The surface this nanobody covers has two neighboring parts: the face of a helix near the target's N-terminus, and an exposed strand near its C-terminus. The target is a RusA family crossover junction endodeoxyribonuclease from Enterococcaceae, possibly just one domain of it. Every structure and binding outcome here is computed rather than measured.

Target sequence: MKKENTEKCCYAFLMAKAEGLRVTTPINLKITWYCKNKRKDKDNIAFGIKFILDGMIEARVIANDGWGEIANFEHRFEVDKDCPRIEIELEEEKC

Starting nanobody: QVQLQESGGGSVQAGGSLRLSCVASGSISSIIRMDWYRQAPGKQRELVAGIRSNGSTSYGDFVKGRFTISRDNAKNTVYLQMDSLKPEDTAVYYCAALTAPSPRRLIFYWGHGTQVTVSS

The two are predicted to dock like this:
Amino acid sequence: MKKENTEKCCYAFLMAKAEGLRVTTPINLKITWYCKNKRKDKDNIAFGIKFILDGMIEARVIANDGWGEIANFEHRFEVDKDCPRIEIELEEEKC
Amino acid sequence: QVQLQESGGGSVQAGGSLRLSCVASGSISSIIRMDWYRQAPGKQRELVAGIRSNGSTSYGDFVKGRFTISRDNAKNTVYLQMDSLKPEDTAVYYCAALTAPSPRRLIFYWGHGTQVTVSS
């Protein structure tokens, strides 16, 4: 996949850091994909997590995407043809 | 939620100008930037321009000073002024908004798109 998708995600996370985003790893990464329709298979949609992770690393929100940094992933899939969007939530894994 | 409504697309001859508009409504206080993207048939979606809440702007390399992004805060509207249009600018143009409704939540929205066609 081309670096433009990674740059978009990196820029989003850089903006979030400017607004105060800070996390201590490990984290749970919760993503809800609001699709216009059901035409794409869920595994194809969820492949986009690669660009989200790469963007987080490039923006230095996390140092890496290994077992020590990412506790777990949650994917939810919804249809909303009027308001397509991606919701991303970072949850720190507490002691 | 944020709703985005694009307008201003259409057909124009090469060298002409168009102005795209994107009105944001709903929970707009958490918007930290708004962008314009475009996608031509068979091509990947690419960033055209972005404007942050502090007013700073960025542009894709292909713009080369031909397009200008601006914002009217009173109307919650972002504009893309497109001058010196070329046939290669033909694409669907999408408005997008990045929001941060809480410290650890990001939501990325996009509109339905508006067609721009440049003929020569």

Residues are numbered sequentially along each chain, without an antibody scheme. Initially, the binder's CDR3 runs beside the target strand, with backbone hydrogen bonds from Arg104, Leu106 and Phe108 to target Leu90, Ile88 and Ile86, respectively. The binder's Ile32, Arg33 and Arg52 meet the helix. Each variant changes binder residues in the incumbent, the best design so far, and is compared with it.

With valine in place of Ile32 and serine in place of Phe108, the predicted binding verdict is strongly unfavorable. Ile32 lies against target Met15 and Glu19, while Phe108 joins the strand pairing. The variant cannot be placed reliably on the target. Both changes remove nonpolar bulk, a plausible cause, although their effects cannot be separated.

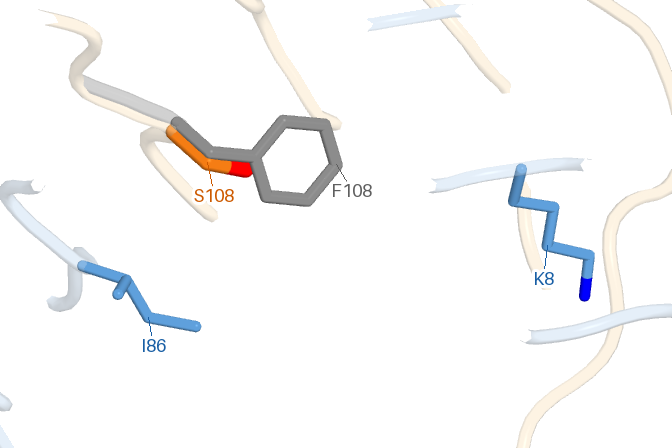
Serine in place of Phe108 near target Lys8 and Ile86, with the old side chain gray, the new one orange and target residues blue. In every panel, a dashed line is a polar contact in that particular model; the text goes by what most predictions agree on, which may be fewer bonds.

Once glutamate is introduced in place of Arg105 and alanine in place of Ile107, the nanobody is predicted to be a weaker binder. Its position becomes uncertain. Arg105 forms a salt bridge with target Glu87, so reversing its charge probably brings repulsion. Alanine also offers little to cover target Arg85 and Glu87, as Ile107 does.

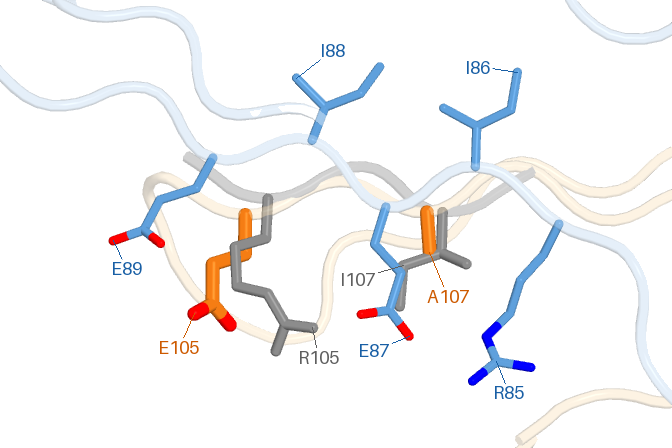
Glutamate in place of Arg105 and alanine in place of Ile107, with target Arg85 through Glu89.

Consider glycine in place of Phe108 and asparagine in place of Tyr109, which together are expected to worsen binding. Glycine keeps the backbone bond to target Ile86, but asparagine only grazes Cys83 and Arg85, where tyrosine rested. The binder shifts, its framework meeting target Phe47 and Phe51 while Ile32 leaves Met15. Backbone pairing alone seems insufficient to hold the original orientation.

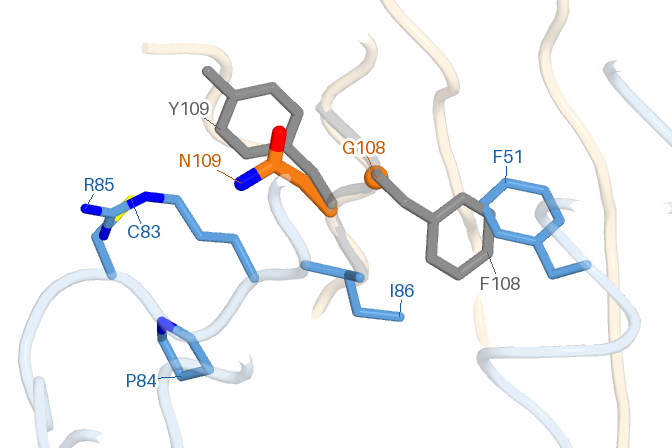
Glycine in place of Phe108 and asparagine in place of Tyr109, with the old binder laid onto the new pose near target Phe51 and Cys83 through Ile86.

Assessed with threonine in place of Arg105 and leucine in place of Tyr109, the binder is predicted to perform like the incumbent. Threonine gives up the salt bridge to target Glu87, while leucine preserves contact with Cys83 and Arg85. Neither that bridge nor the aromatic ring appears indispensable. The starting design stays.

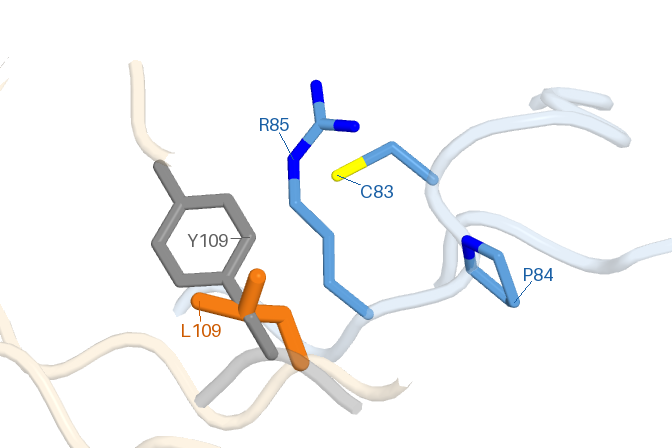
Leucine in place of Tyr109, beside target Cys83, Pro84 and Arg85.

With leucine in place of Ala100 and asparagine in place of Tyr109, the modelled complex is more stable. Alanine had no lasting contact, whereas leucine reaches target Glu19 and Leu21 at the end of the helix. Asparagine retains Arg85 but loses Cys83. The added nonpolar contact is the likelier benefit, though it is not isolated. This variant becomes the incumbent.

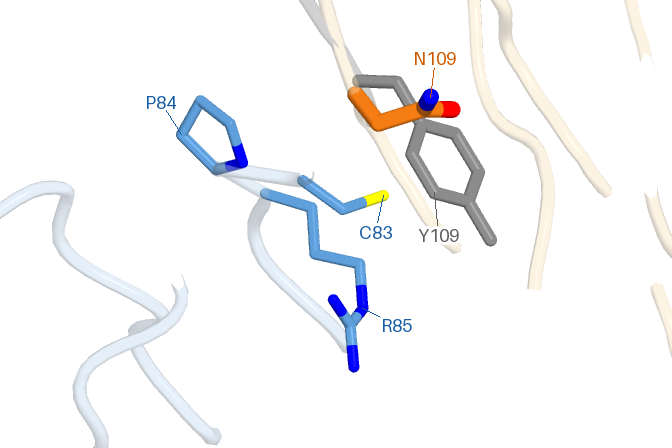
Asparagine in place of Tyr109, beside target Cys83, Pro84 and Arg85.

For arginine in place of Ile107 and tryptophan in place of Phe108, the computed binding verdict is unfavorable. The new arginine forms a salt bridge with target Glu87 but also sits near the positive Arg85, which may cancel the gain. Tryptophan keeps the backbone bond to Ile86, while the binder's Arg104 loses its hold on target Arg22 and Val23.

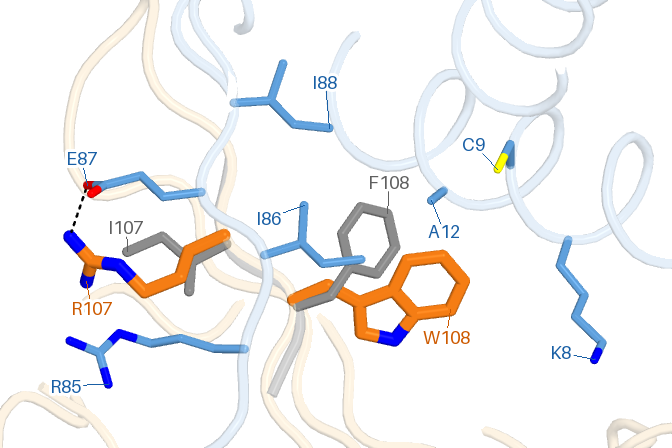
Arginine in place of Ile107 and tryptophan in place of Phe108, with target Lys8, Cys9, Ala12 and Arg85 through Ile88.

Once phenylalanine goes in place of Leu106 and leucine in place of Phe108, predicted binding is much weaker. Both backbone bonds survive, and the ring at 106 extends beyond target Phe13 to Ala16, Ile88 and Leu90. Yet the binder's Leu100 loses target Leu21, and Arg104 loses Val23. A larger side chain may add local contact while unsettling its neighbors.

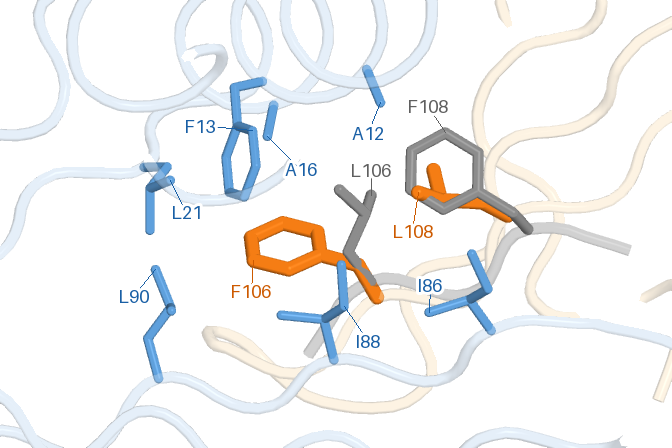
Phenylalanine in place of Leu106 and leucine in place of Phe108, with target Ala12, Phe13, Ala16, Leu21, Ile86, Ile88 and Leu90.

Consider lysine in place of Arg52 and asparagine in place of Leu106, a pair predicted to worsen binding sharply. No dependable arrangement of the complex emerges. In the incumbent, Arg52 touches target Met15 and Leu106 touches Phe13. Lysine preserves the charge, so suspicion falls more on putting a polar amide against a hydrophobic surface.

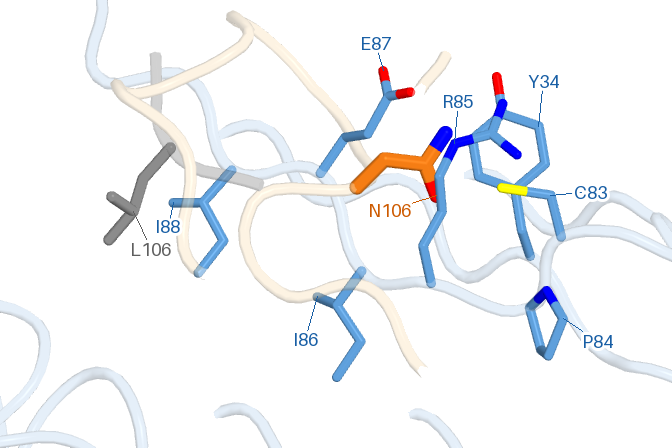
Asparagine in place of Leu106, with the variant laid onto the earlier pose near target Tyr34 and Cys83 through Ile88.

Assessed with lysine in place of Arg33 and threonine in place of Ser102, the binder outperforms the incumbent in the prediction. Lysine stays against target Tyr11 but loses arginine's hydrogen bond to it and the contact with Met15. Position 102 makes no persistent contact either way. The gain may be indirect, since the binder's Pro103 now meets target Glu19 and Leu21, and Arg52 meets Tyr11. Both changes carry forward.

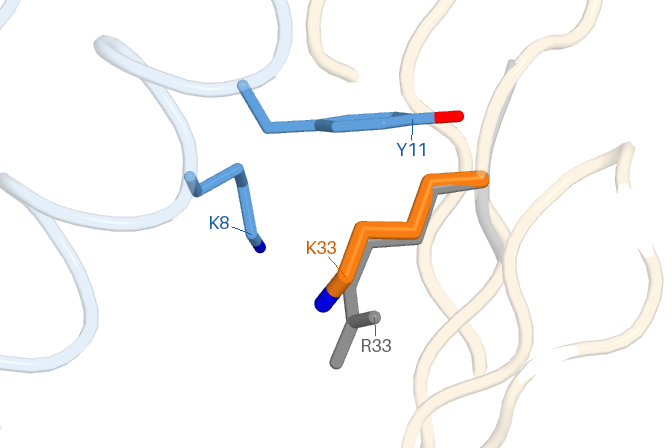
Lysine in place of Arg33, with the old binder laid onto the new pose near target Lys8 and Tyr11.

With aspartate in place of Leu98 and tyrosine in place of Ile107, the complex is predicted to be far less stable. Leu98 lies against target Lys8, Tyr11 and Ala12, while Ile107 spans Arg85 and Glu87. The variant has no trustworthy placement, so contacts cannot tell us whether the new charge or the bulky ring is responsible.

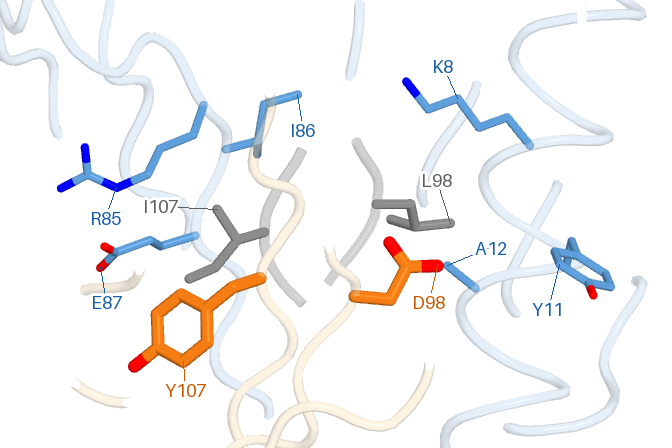
Aspartate in place of Leu98 and tyrosine in place of Ile107, with target Lys8, Tyr11, Ala12 and Arg85 through Glu87.

Looking at tyrosine in place of Pro103 and tyrosine in place of Ile107, the predicted verdict is strongly unfavorable. The binder's location is again unresolved. Replacing proline removes a backbone constraint beside target Glu19 and Leu21, which could matter. However, Tyr107 is shared with the preceding variant, making it a suspect too.

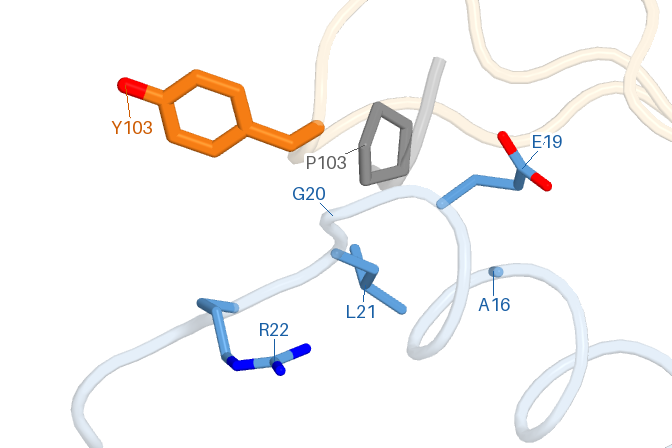
Tyrosine in place of Pro103, near target Ala16 and Glu19 through Arg22.

Once asparagine is introduced in place of both Leu98 and Arg104, predicted binding is neither tighter nor weaker. Asn98 only brushes target Ala12. Asn104 gives up the salt bridge to Glu92 and contacts with Leu21 and Arg22, but keeps the backbone pairing with Leu90 and adds another hydrogen bond there. Neither original side chain seems essential, though new contacts elsewhere may compensate. The incumbent stays.

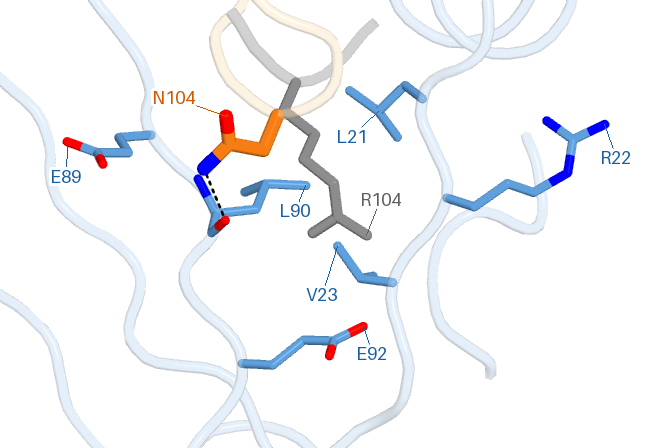
Asparagine in place of Arg104, with target Leu21 through Val23, Glu89, Leu90 and Glu92.

Consider threonine in place of Ile32 and isoleucine in place of Phe108, which are expected to worsen binding greatly. Threonine loses target Tyr11 and Met15, scarcely reaching Glu19. Isoleucine keeps the backbone bond to Ile86 but exchanges contact with Lys8 for Ala12. The smaller, more polar residue at 32 probably covers the helix poorly, and losing the ring may add to the cost.

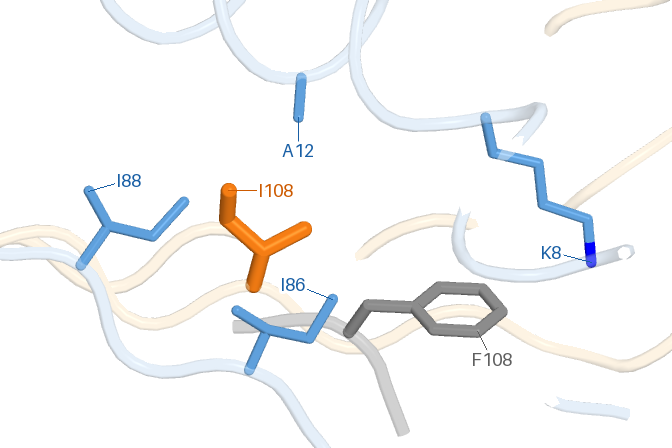
Isoleucine in place of Phe108, with target Lys8, Ala12, Ile86 and Ile88.

Assessed with phenylalanine in place of Leu100 and tyrosine in place of Asn109, the binder is predicted to fall far short of the incumbent. Tyrosine regains target Cys83. Phenylalanine keeps Ala16 and Glu19 but loses Met15, and the nearby binder residue Pro103 loses Glu19 and Leu21. The rigid ring may fit the helix end less well than leucine.

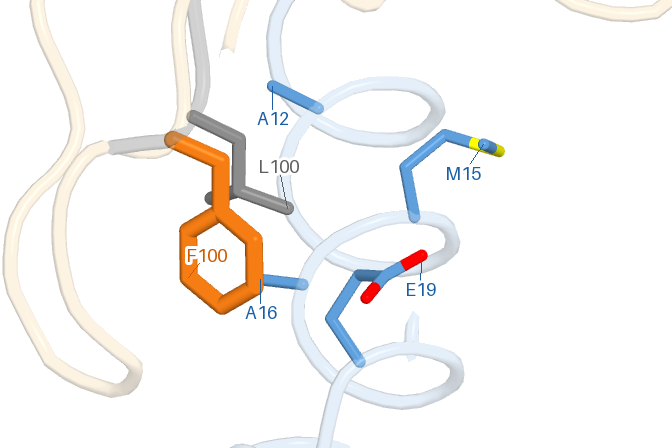
Phenylalanine in place of Leu100, with target Ala12, Met15, Ala16 and Glu19.

With valine in place of Ile32 and tyrosine in place of Ile107, the modelled complex is much less stable. Valine retains target Met15 but loses Tyr11, and tyrosine retains Glu87 but loses Arg85. The binder's Arg105 salt bridge and Trp110 backbone bond to target Pro84 also disappear. The fit appears to loosen on both helix and strand.

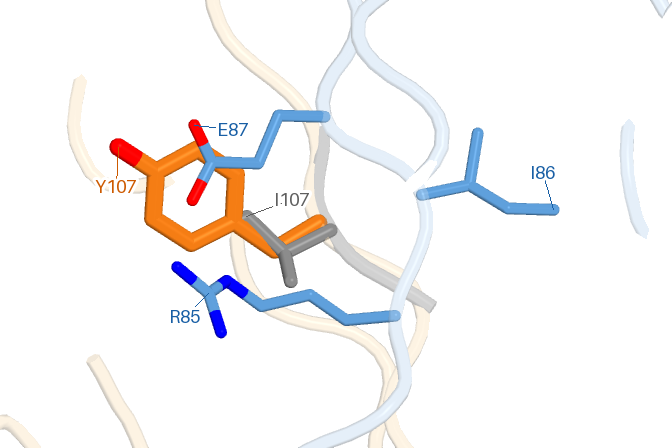
Tyrosine in place of Ile107, beside target Arg85, Ile86 and Glu87.

For aspartate in place of Leu98 and tyrosine in place of Asn109, the predicted binding verdict is favorable. Aspartate trades contact with target Tyr11 and Ala12 for a salt bridge with Lys8. Tyrosine adds Cys83 to Arg85, and the binder's His112 hydrogen-bonds to the backbone of target Asp82. Each change appeared earlier in a losing pair, which suggests that their partners, Tyr107 and Phe100, were the liabilities. This variant becomes the incumbent.

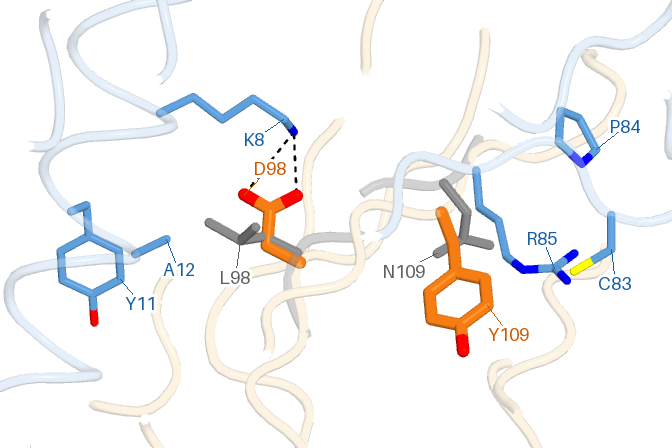
Aspartate in place of Leu98 and tyrosine in place of Asn109, with target Lys8, Tyr11, Ala12 and Cys83 through Arg85.

Once leucine goes in place of Ile107 and arginine in place of Phe108, the nanobody is predicted to be a much weaker binder. In the incumbent, Phe108 nestles between helix and strand, against target Lys8, Cys9, Ala12, Ile86 and Ile88. Arginine keeps only the backbone bond, and its charge probably suits neither this largely nonpolar niche nor Lys8. The binder's Asp35 loses its salt bridge to that lysine, and Leu107 no longer reaches target Arg85.

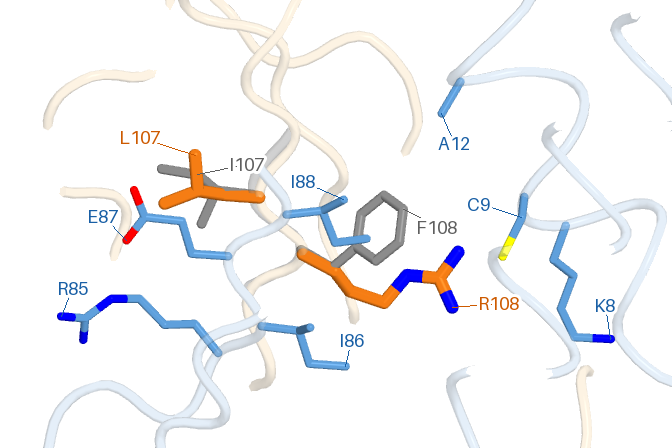
Leucine in place of Ile107 and arginine in place of Phe108, with target Lys8, Cys9, Ala12 and Arg85 through Ile88.

Consider isoleucine in place of Leu106 and tryptophan in place of Phe108, which are predicted to worsen binding. Isoleucine preserves the contacts with target Ala12 and Phe13. Tryptophan occupies much the same niche as phenylalanine, gaining target Ile52 and losing Ala12. The binder's Leu47 loses a backbone bond to target Glu4. These modest differences do not clearly explain the decline.

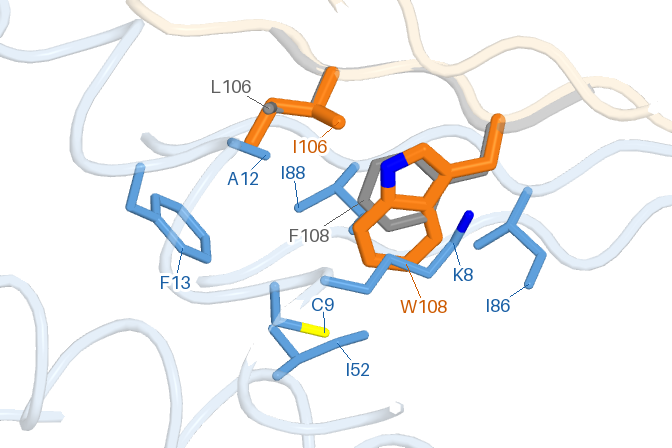
Isoleucine in place of Leu106 and tryptophan in place of Phe108, with target Lys8, Cys9, Ala12, Phe13, Ile52, Ile86 and Ile88.

Assessed with asparagine in place of Ile32 and lysine in place of Arg104, the binder falls far below the incumbent in predicted binding. Asparagine keeps target Met15 but loses Tyr11 and Ala12. Lysine preserves the Glu92 salt bridge and Leu90 pairing, losing only the bond to Arg22. Since position 104 tolerated a more drastic change earlier, the loss of isoleucine is the likelier cause.

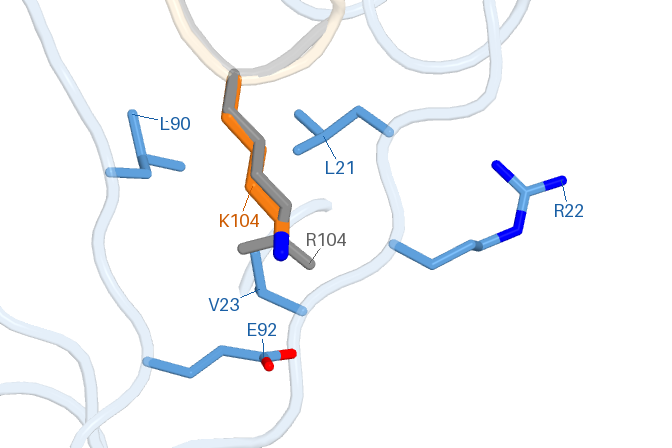
Lysine in place of Arg104, with target Leu21 through Val23, Leu90 and Glu92.

The best design overall carries lysine in place of Arg33, aspartate in place of Leu98, leucine in place of Ala100 and threonine in place of Ser102, with the original Tyr109 restored. It is predicted to bind far better than the starting nanobody, and its interface is modelled with confidence.

Final nanobody: QVQLQESGGGSVQAGGSLRLSCVASGSISSIIKMDWYRQAPGKQRELVAGIRSNGSTSYGDFVKGRFTISRDNAKNTVYLQMDSLKPEDTAVYYCAADTLPTPRRLIFYWGHGTQVTVSS

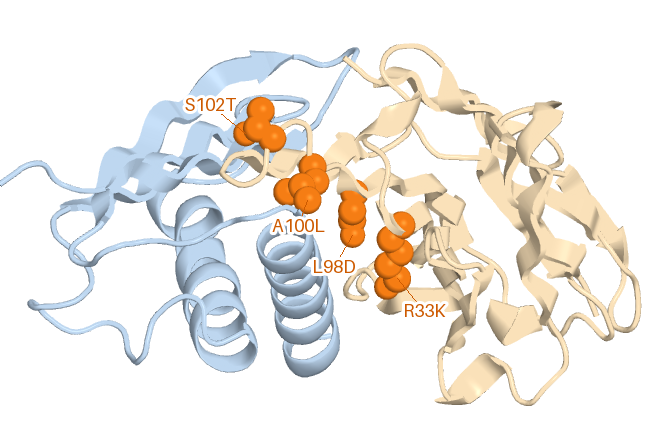
The whole final complex, with the target pale blue, the binder pale orange and side chains that differ from the start as orange spheres.

The predictions favor a CDR3 that pairs its backbone with the target strand and fits nonpolar side chains against the helix. On the binder, they favor leucine at 106 against target Ala12 and Phe13, phenylalanine at 108 between helix and strand, and isoleucine at 107 across Arg85 and Glu87. Isoleucine at 32 covers target Tyr11, Ala12 and Met15. Every variant altering one of these positions fares worse, although each carries a second change.

Around that core, the predictions favor leucine at binder position 100 near the helix end, aspartate at 98 facing target Lys8, and lysine at 33 against Tyr11, with threonine accompanying it at 102. Positions 104, 105 and 109 appear more forgiving. They disfavor smaller or polar residues at 32, a polar residue at 106, aromatic rings at 100 or 107, reversed charge at 105, and arginine at 107 or 108. Above all, this target appears to want side chains of the right shape, since even close hydrophobic substitutes in the core accompany weaker predicted binding.